Q: The target is integration host factor subunit beta from Psittacicella: MRRQELANIIIRELYEQNEELEIGLEEVNAMISTLLREIAVSVAEGRMVAIRGFGSFKPKYYKGNTNSGIFKRNLVNVDRLKTKDFSRPTFKAGSSLRIID

The starting antibody Fv is: VH: EVQLQESGPSLVKPSQTLSLTCSVTGDSISSGAWSWIRKFPGNKLEYMGYININGDTGYHPSLKSRISITRDTSKNQYYLQLNSVTTEDTATYYCASGARYVWGAGTTVTVSS VL: DIVLTQSPATLSVTPGDSVSLSCRASQSVDFNVHWYQQKSHESPRLLIKYGDFLRSGIPSRFSGSGSGTDFTLSINSVETEDFGMYFCQQLNEDERTFGGGTKLEIK

A: All structures and binding outcomes here are computed from modelled interfaces, not measured.

Q: Numbering sequentially along each heavy (HC) and light (LC) chain, what do HC Asn52Asp and HC Arg100Lys do?

A: Predicted binding is about the same, so the starting design remains the template. HC Asn52 lies against target Glu26 and hydrogen-bonds to its backbone, whereas the aspartate rests on target Ala30. HC Lys100 preserves the salt bridge to target Glu22, as a positive side chain can. Nearby, HC Asp56 loses its bridge to target Arg37.

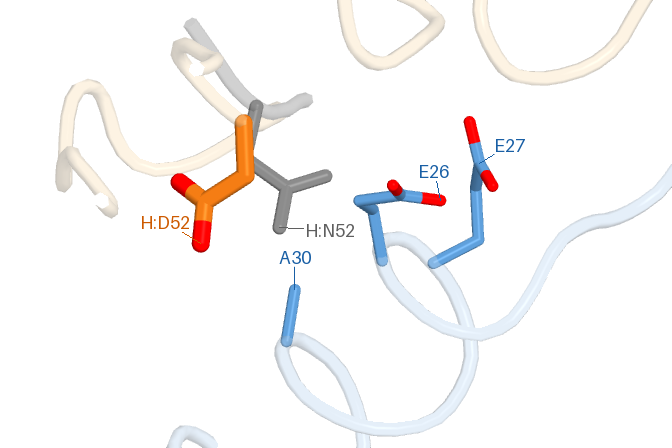
HC Asn52Asp is shown with the old side chain in gray, the new one in orange, and target Glu26, Glu27 and Ala30 in blue. Only one of the repeated predictions is pictured each time, with dashes for its possible hydrogen bonds; some don't hold up in repeat predictions, and the text doesn't count them.

Q: What about LC Ser56Gly with LC Leu91Met?

A: The pair is predicted to be tolerated, with no gain, and is not kept. Removing the serine side chain loosens contact with target Glu20. Methionine, like leucine, only grazes target Leu25 and Glu26.

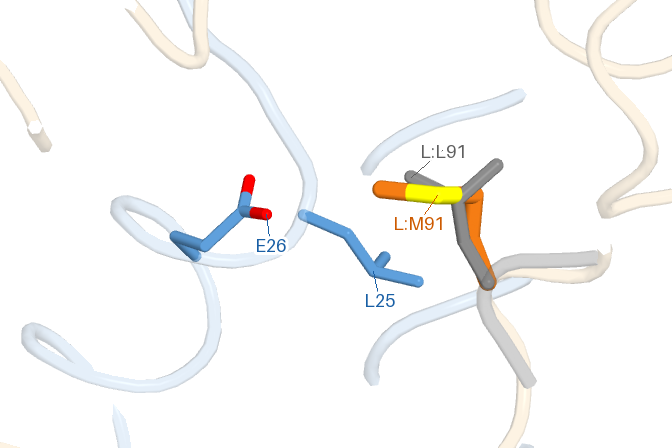
LC Leu91Met appears with target Leu25 and Glu26.

Q: And HC Tyr101Phe with LC Asn32Leu?

A: This design is predicted to bind better and becomes the template. LC Leu32 packs against target Asn8, giving up the asparagine's hydrogen bond to that residue and its contact with target Leu25. HC Phe101 brushes target Tyr15, as the tyrosine does, plus Leu21, Glu22 and Ile23. Both mutations remove polar groups, which may make burial less costly, but neither can be credited alone.

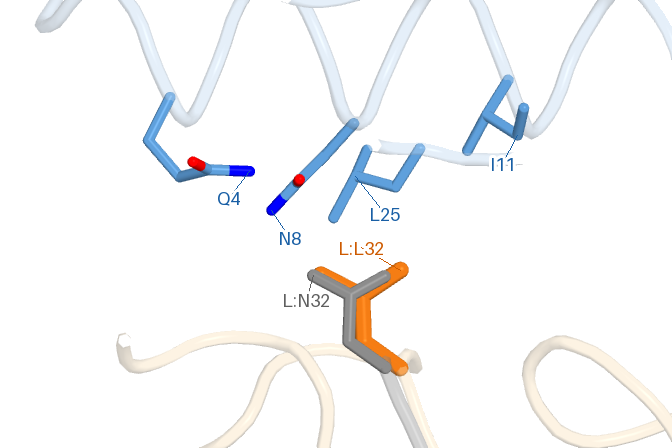
LC Asn32Leu is drawn with target Gln4, Asn8, Ile11 and Leu25.

Q: How do HC Asn52Lys and LC Leu91Phe fare?

A: They are predicted to be severely damaging, and the template stands. In the template, HC Asn52 hydrogen-bonds to the backbone of target Glu26, and LC Leu91 skims target Leu25. The variant has no reliable modelled placement, so crowding by the larger side chains is only a guess.

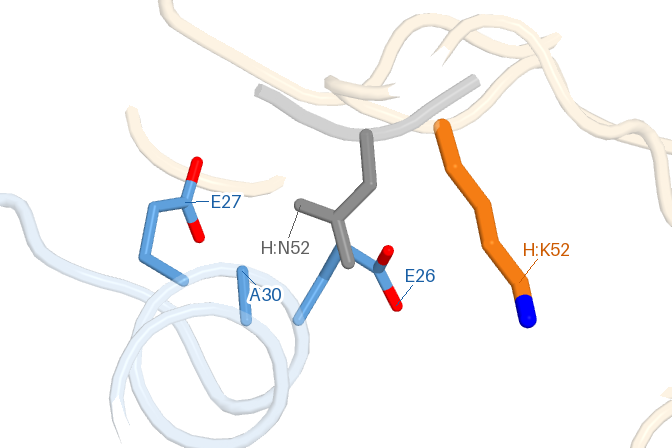
HC Asn52Lys is shown with target Glu26, Glu27 and Ala30.

Q: What comes of combining HC Asn52Asp, HC Gly98Asn, LC Asp52Lys and LC Leu54Arg?

A: The combination is predicted to be advantageous, and all four enter the template. HC Asn98 packs against and hydrogen-bonds to target Glu26, where glycine only brushes target Gly24. HC Asp52 again shifts contact from target Glu26 to Ala30, and HC Asn54 gains hydrogen bonds to target Thr34 and the Ala30 backbone.

The charge reversal at LC position 52 trades a salt bridge with target Arg12 for one with Glu16, while LC Phe53 loses contact with that arginine. LC Arg54 turns a faint contact with target Glu19 into a backbone hydrogen bond. Added positive charge plausibly suits this glutamate-rich surface, though the individual contributions cannot be separated.

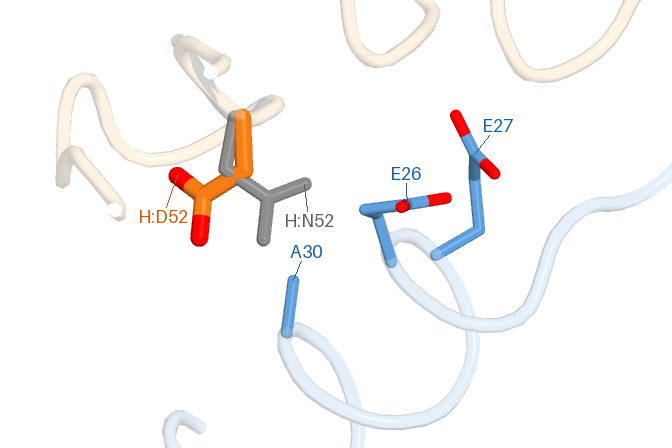
HC Asn52Asp appears with target Glu26, Glu27 and Ala30.

Q: What happens with HC Ala33Tyr and HC Arg100Lys?

A: The variant is predicted to bind worse and is dropped. HC Tyr33 retains the contacts with target Glu26 and Glu27, and HC Lys100 those with target Glu22. However, despite some new LC contacts, HC Tyr50 comes away from target Glu26, and HC Asp52 and Ile53 from target Ala30. The bulky ring may push these neighbours off the helix.

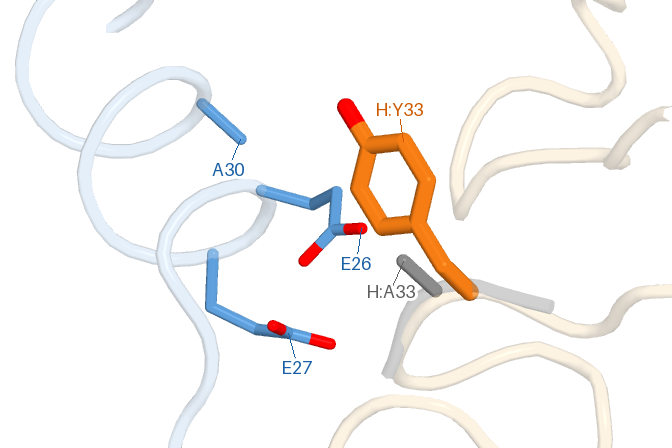
HC Ala33Tyr is drawn with target Glu26, Glu27 and Ala30.

Q: What about HC Ala99Ser with LC Arg96Tyr?

A: Predicted binding hardly changes, so the template stays. HC Ser99 settles against target Ile23, replacing several glancing contacts. LC Tyr96 exchanges the salt bridge to target Glu26 for a hydrogen bond and packing, which may compensate for the lost charge.

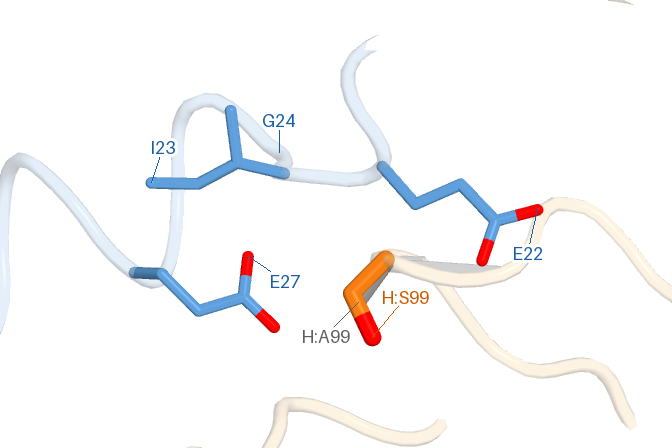
HC Ala99Ser is shown with target Glu22, Ile23, Gly24 and Glu27.

Q: How does a round with HC Asp52Tyr, HC Asn54Trp, LC Asp30His and LC Arg54His go?

A: These mutations are predicted to be damaging together, and none is kept. HC Tyr52 loses the contact with target Ala30. HC Trp54 lies across target Ala30, Thr34 and Arg37 but lacks the asparagine's hydrogen bonds. LC His30 gives up the hydrogen bond to target Asn8, while LC His54 keeps the backbone bond to target Glu19. The added aromatic surface seems not to repay the lost polar contacts.

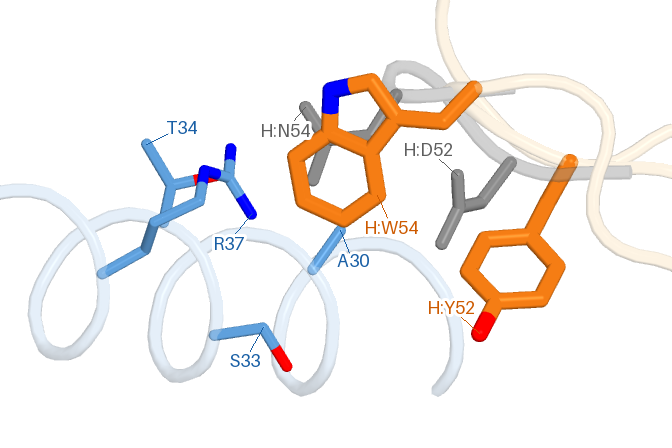
HC Asn54Trp and HC Asp52Tyr appear with target Ala30, Ser33, Thr34 and Arg37.

Q: And HC Asp56Thr with LC Lys52Arg?

A: The design is predicted to bind about as well as the template, which is retained. HC Thr56 loses only a marginal contact with target Arg37. LC Arg52 maintains the salt bridge to target Glu16, suggesting that either positive side chain serves.

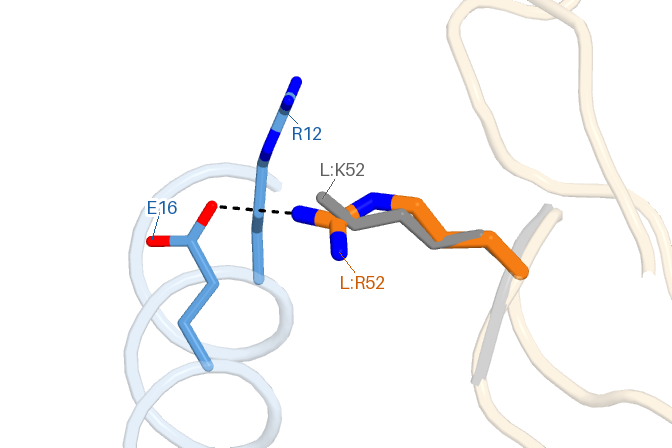
LC Lys52Arg is drawn with target Arg12 and Glu16.

Q: What do LC Glu95Ala and LC Arg96Tyr do?

A: They are predicted to be neutral and are not carried forward. Neither residue at LC position 95 makes a lasting target contact. LC Tyr96 again replaces the salt bridge to target Glu26 with a hydrogen bond and packing. Elsewhere, LC Leu32 reaches target Leu25, and LC Asp30 loses its bond to target Asn8.

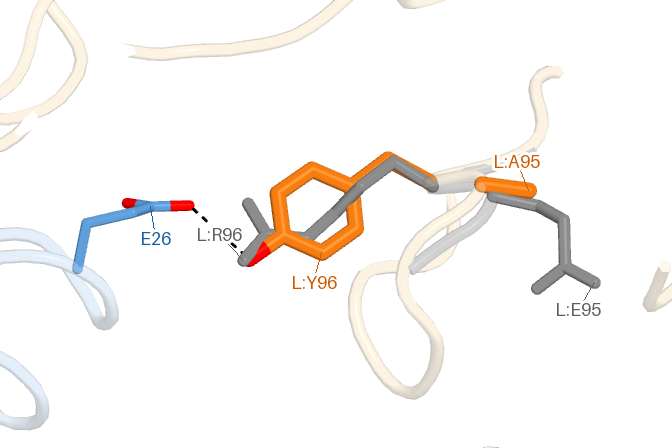
LC Arg96Tyr and LC Glu95Ala are shown with target Glu26.

Q: How about HC Asn54Ser with LC Leu91Phe?

A: This variant is predicted to bind worse, leaving the template in place. Serine appears too short to reach target Ala30 and Thr34, and those hydrogen bonds vanish. LC Phe91 presses more closely on target Leu25 than leucine does, but LC Tyr50 loses its packing there, perhaps through competition. LC Arg54 also loses its bond to target Glu19. Either mutation could be responsible.

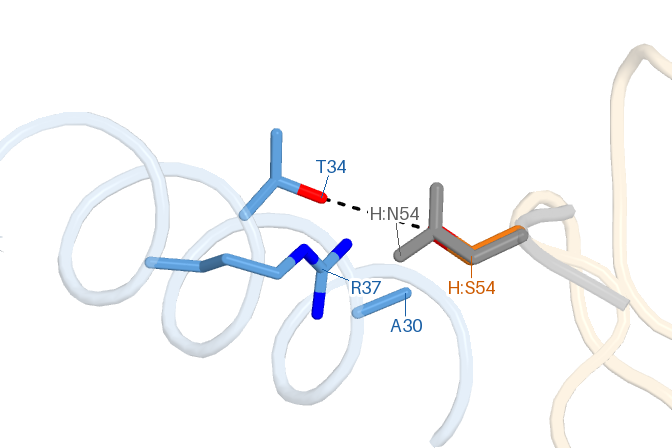
HC Asn54Ser appears with target Ala30, Thr34 and Arg37.

Q: What follows from HC Ile29Val, HC Ala99Ser, HC Arg100Lys and LC Arg96Tyr together?

A: The set is predicted to be tolerated without benefit, so the template is unchanged. HC position 29 stays off the target. The others repeat their earlier behaviour: HC Ser99 meets target Ile23, HC Lys100 keeps the bridge to target Glu22, and LC Tyr96 hydrogen-bonds to target Glu26.

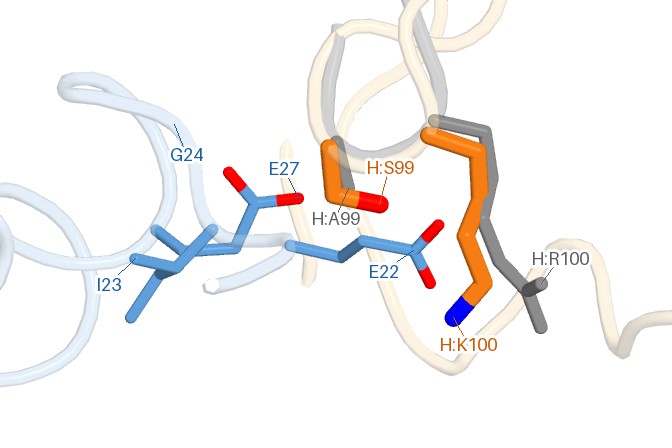
HC Ala99Ser and HC Arg100Lys are drawn with target Glu22, Ile23, Gly24 and Glu27.

Q: What about HC Asp52Glu, HC Phe101Ser, LC Lys49Tyr and LC Tyr50Phe?

A: The design is predicted to bind far worse and is discarded. No dependable bound arrangement emerges, so any explanation rests on the template. There, LC Lys49 lies against target Tyr15 and hydrogen-bonds to the backbone of Glu19 and Leu21. LC Tyr50 contacts target Ile11, Tyr15 and Leu25, bonding to the Leu25 backbone. Removing the amine and hydroxyl could break those bonds. The HC mutations, near target Ala30 and Tyr15, may also contribute.

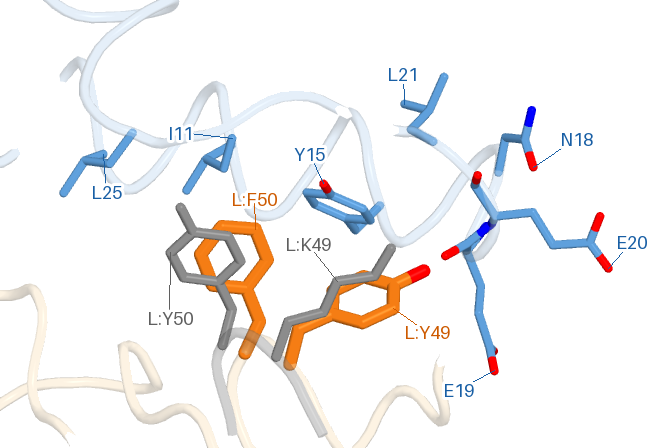
LC Tyr50Phe and LC Lys49Tyr are overlaid on the template's pose, with target Ile11, Tyr15, Asn18, Glu19, Glu20, Leu21 and Leu25.

Q: And HC Trp34Arg with HC Gly58Thr?

A: The pair is predicted to be advantageous and joins the template. Neither position has a persistent target contact before or after, so direct contacts do not explain the gain. An indirect adjustment is possible: HC Ala99 now packs against target Ile23, LC Leu32 against target Leu25 and LC Arg96 against target Glu26, while LC Arg54 loses its bond to target Glu19.

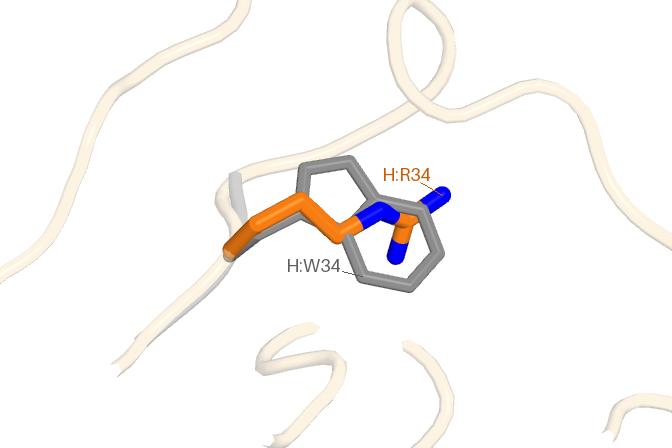
HC Trp34Arg is shown with no target residue near enough to draw.

Q: How do HC Ala33His and HC Ile53Met fare?

A: Predicted binding is much worse, and the template is kept. HC His33 still touches target Glu26 but loses the backbone hydrogen bond to Glu27. HC Met53 keeps target Ala30 and adds Glu27. Despite some gains elsewhere, HC Tyr50 parts from target Glu26, and HC Asp52 and Asn54 lose their hold on target Ala30. As with tyrosine, bulk at HC position 33 may disturb the neighbours, although the methionine could share the blame.

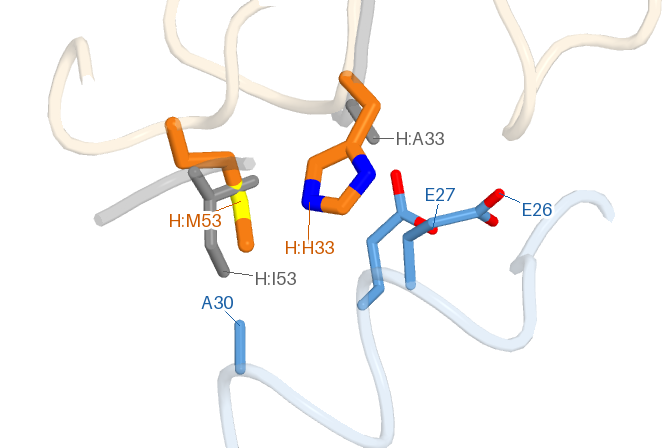
HC Ala33His and HC Ile53Met appear with target Glu26, Glu27 and Ala30.

Q: Which design comes out best overall?

A: It is the template carrying HC Trp34Arg, Asn52Asp, Gly58Thr, Gly98Asn and Tyr101Phe, with LC Asn32Leu, Asp52Lys and Leu54Arg. It is predicted to bind far better than the start, with moderate confidence in the modelled interface.

Its sequence is: VH: EVQLQESGPSLVKPSQTLSLTCSVTGDSISSGARSWIRKFPGNKLEYMGYIDINGDTTYHPSLKSRISITRDTSKNQYYLQLNSVTTEDTATYYCASNARFVWGAGTTVTVSS VL: DIVLTQSPATLSVTPGDSVSLSCRASQSVDFLVHWYQQKSHESPRLLIKYGKFRRSGIPSRFSGSGSGTDFTLSINSVETEDFGMYFCQQLNEDERTFGGGTKLEIK

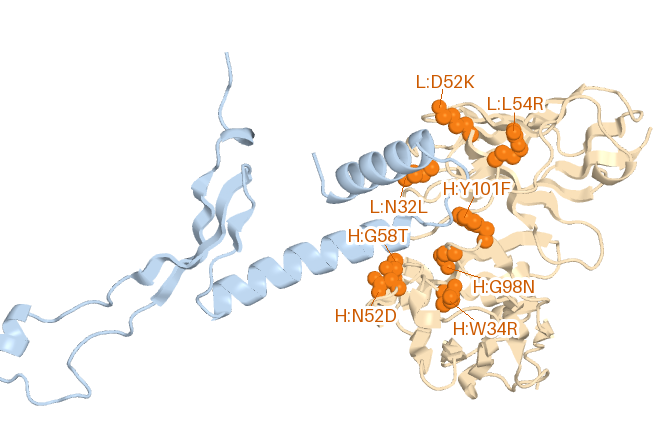
The whole final complex shows the target in pale blue and the binder in pale orange, with side chains that differ from the start as orange spheres.

Q: What does this target want from a binder?

A: The predictions favor positive or hydrogen-bonding partners for its glutamates. Lysine or arginine serves at LC 52 for target Glu16 and at HC 100 for target Glu22. Target Glu26 takes HC Asn98 and either arginine or tyrosine at LC 96.

They also favor aromatic and aliphatic cover, from LC Phe31, Leu32, Tyr50 and Phe53, over the patch around target Ile11, Tyr15 and Leu25. LC Lys49, LC Tyr50 and HC Asn54 supply hydrogen bonds to the target backbone, and compact HC Ala33 and Asp52 fit against the helix bearing target Glu26 and Ala30.

The predictions argue against larger side chains at HC 33 or HC 52, phenylalanine at LC 91, and replacing those backbone-bonding residues. Since every round combines mutations, these preferences at single positions remain inferences.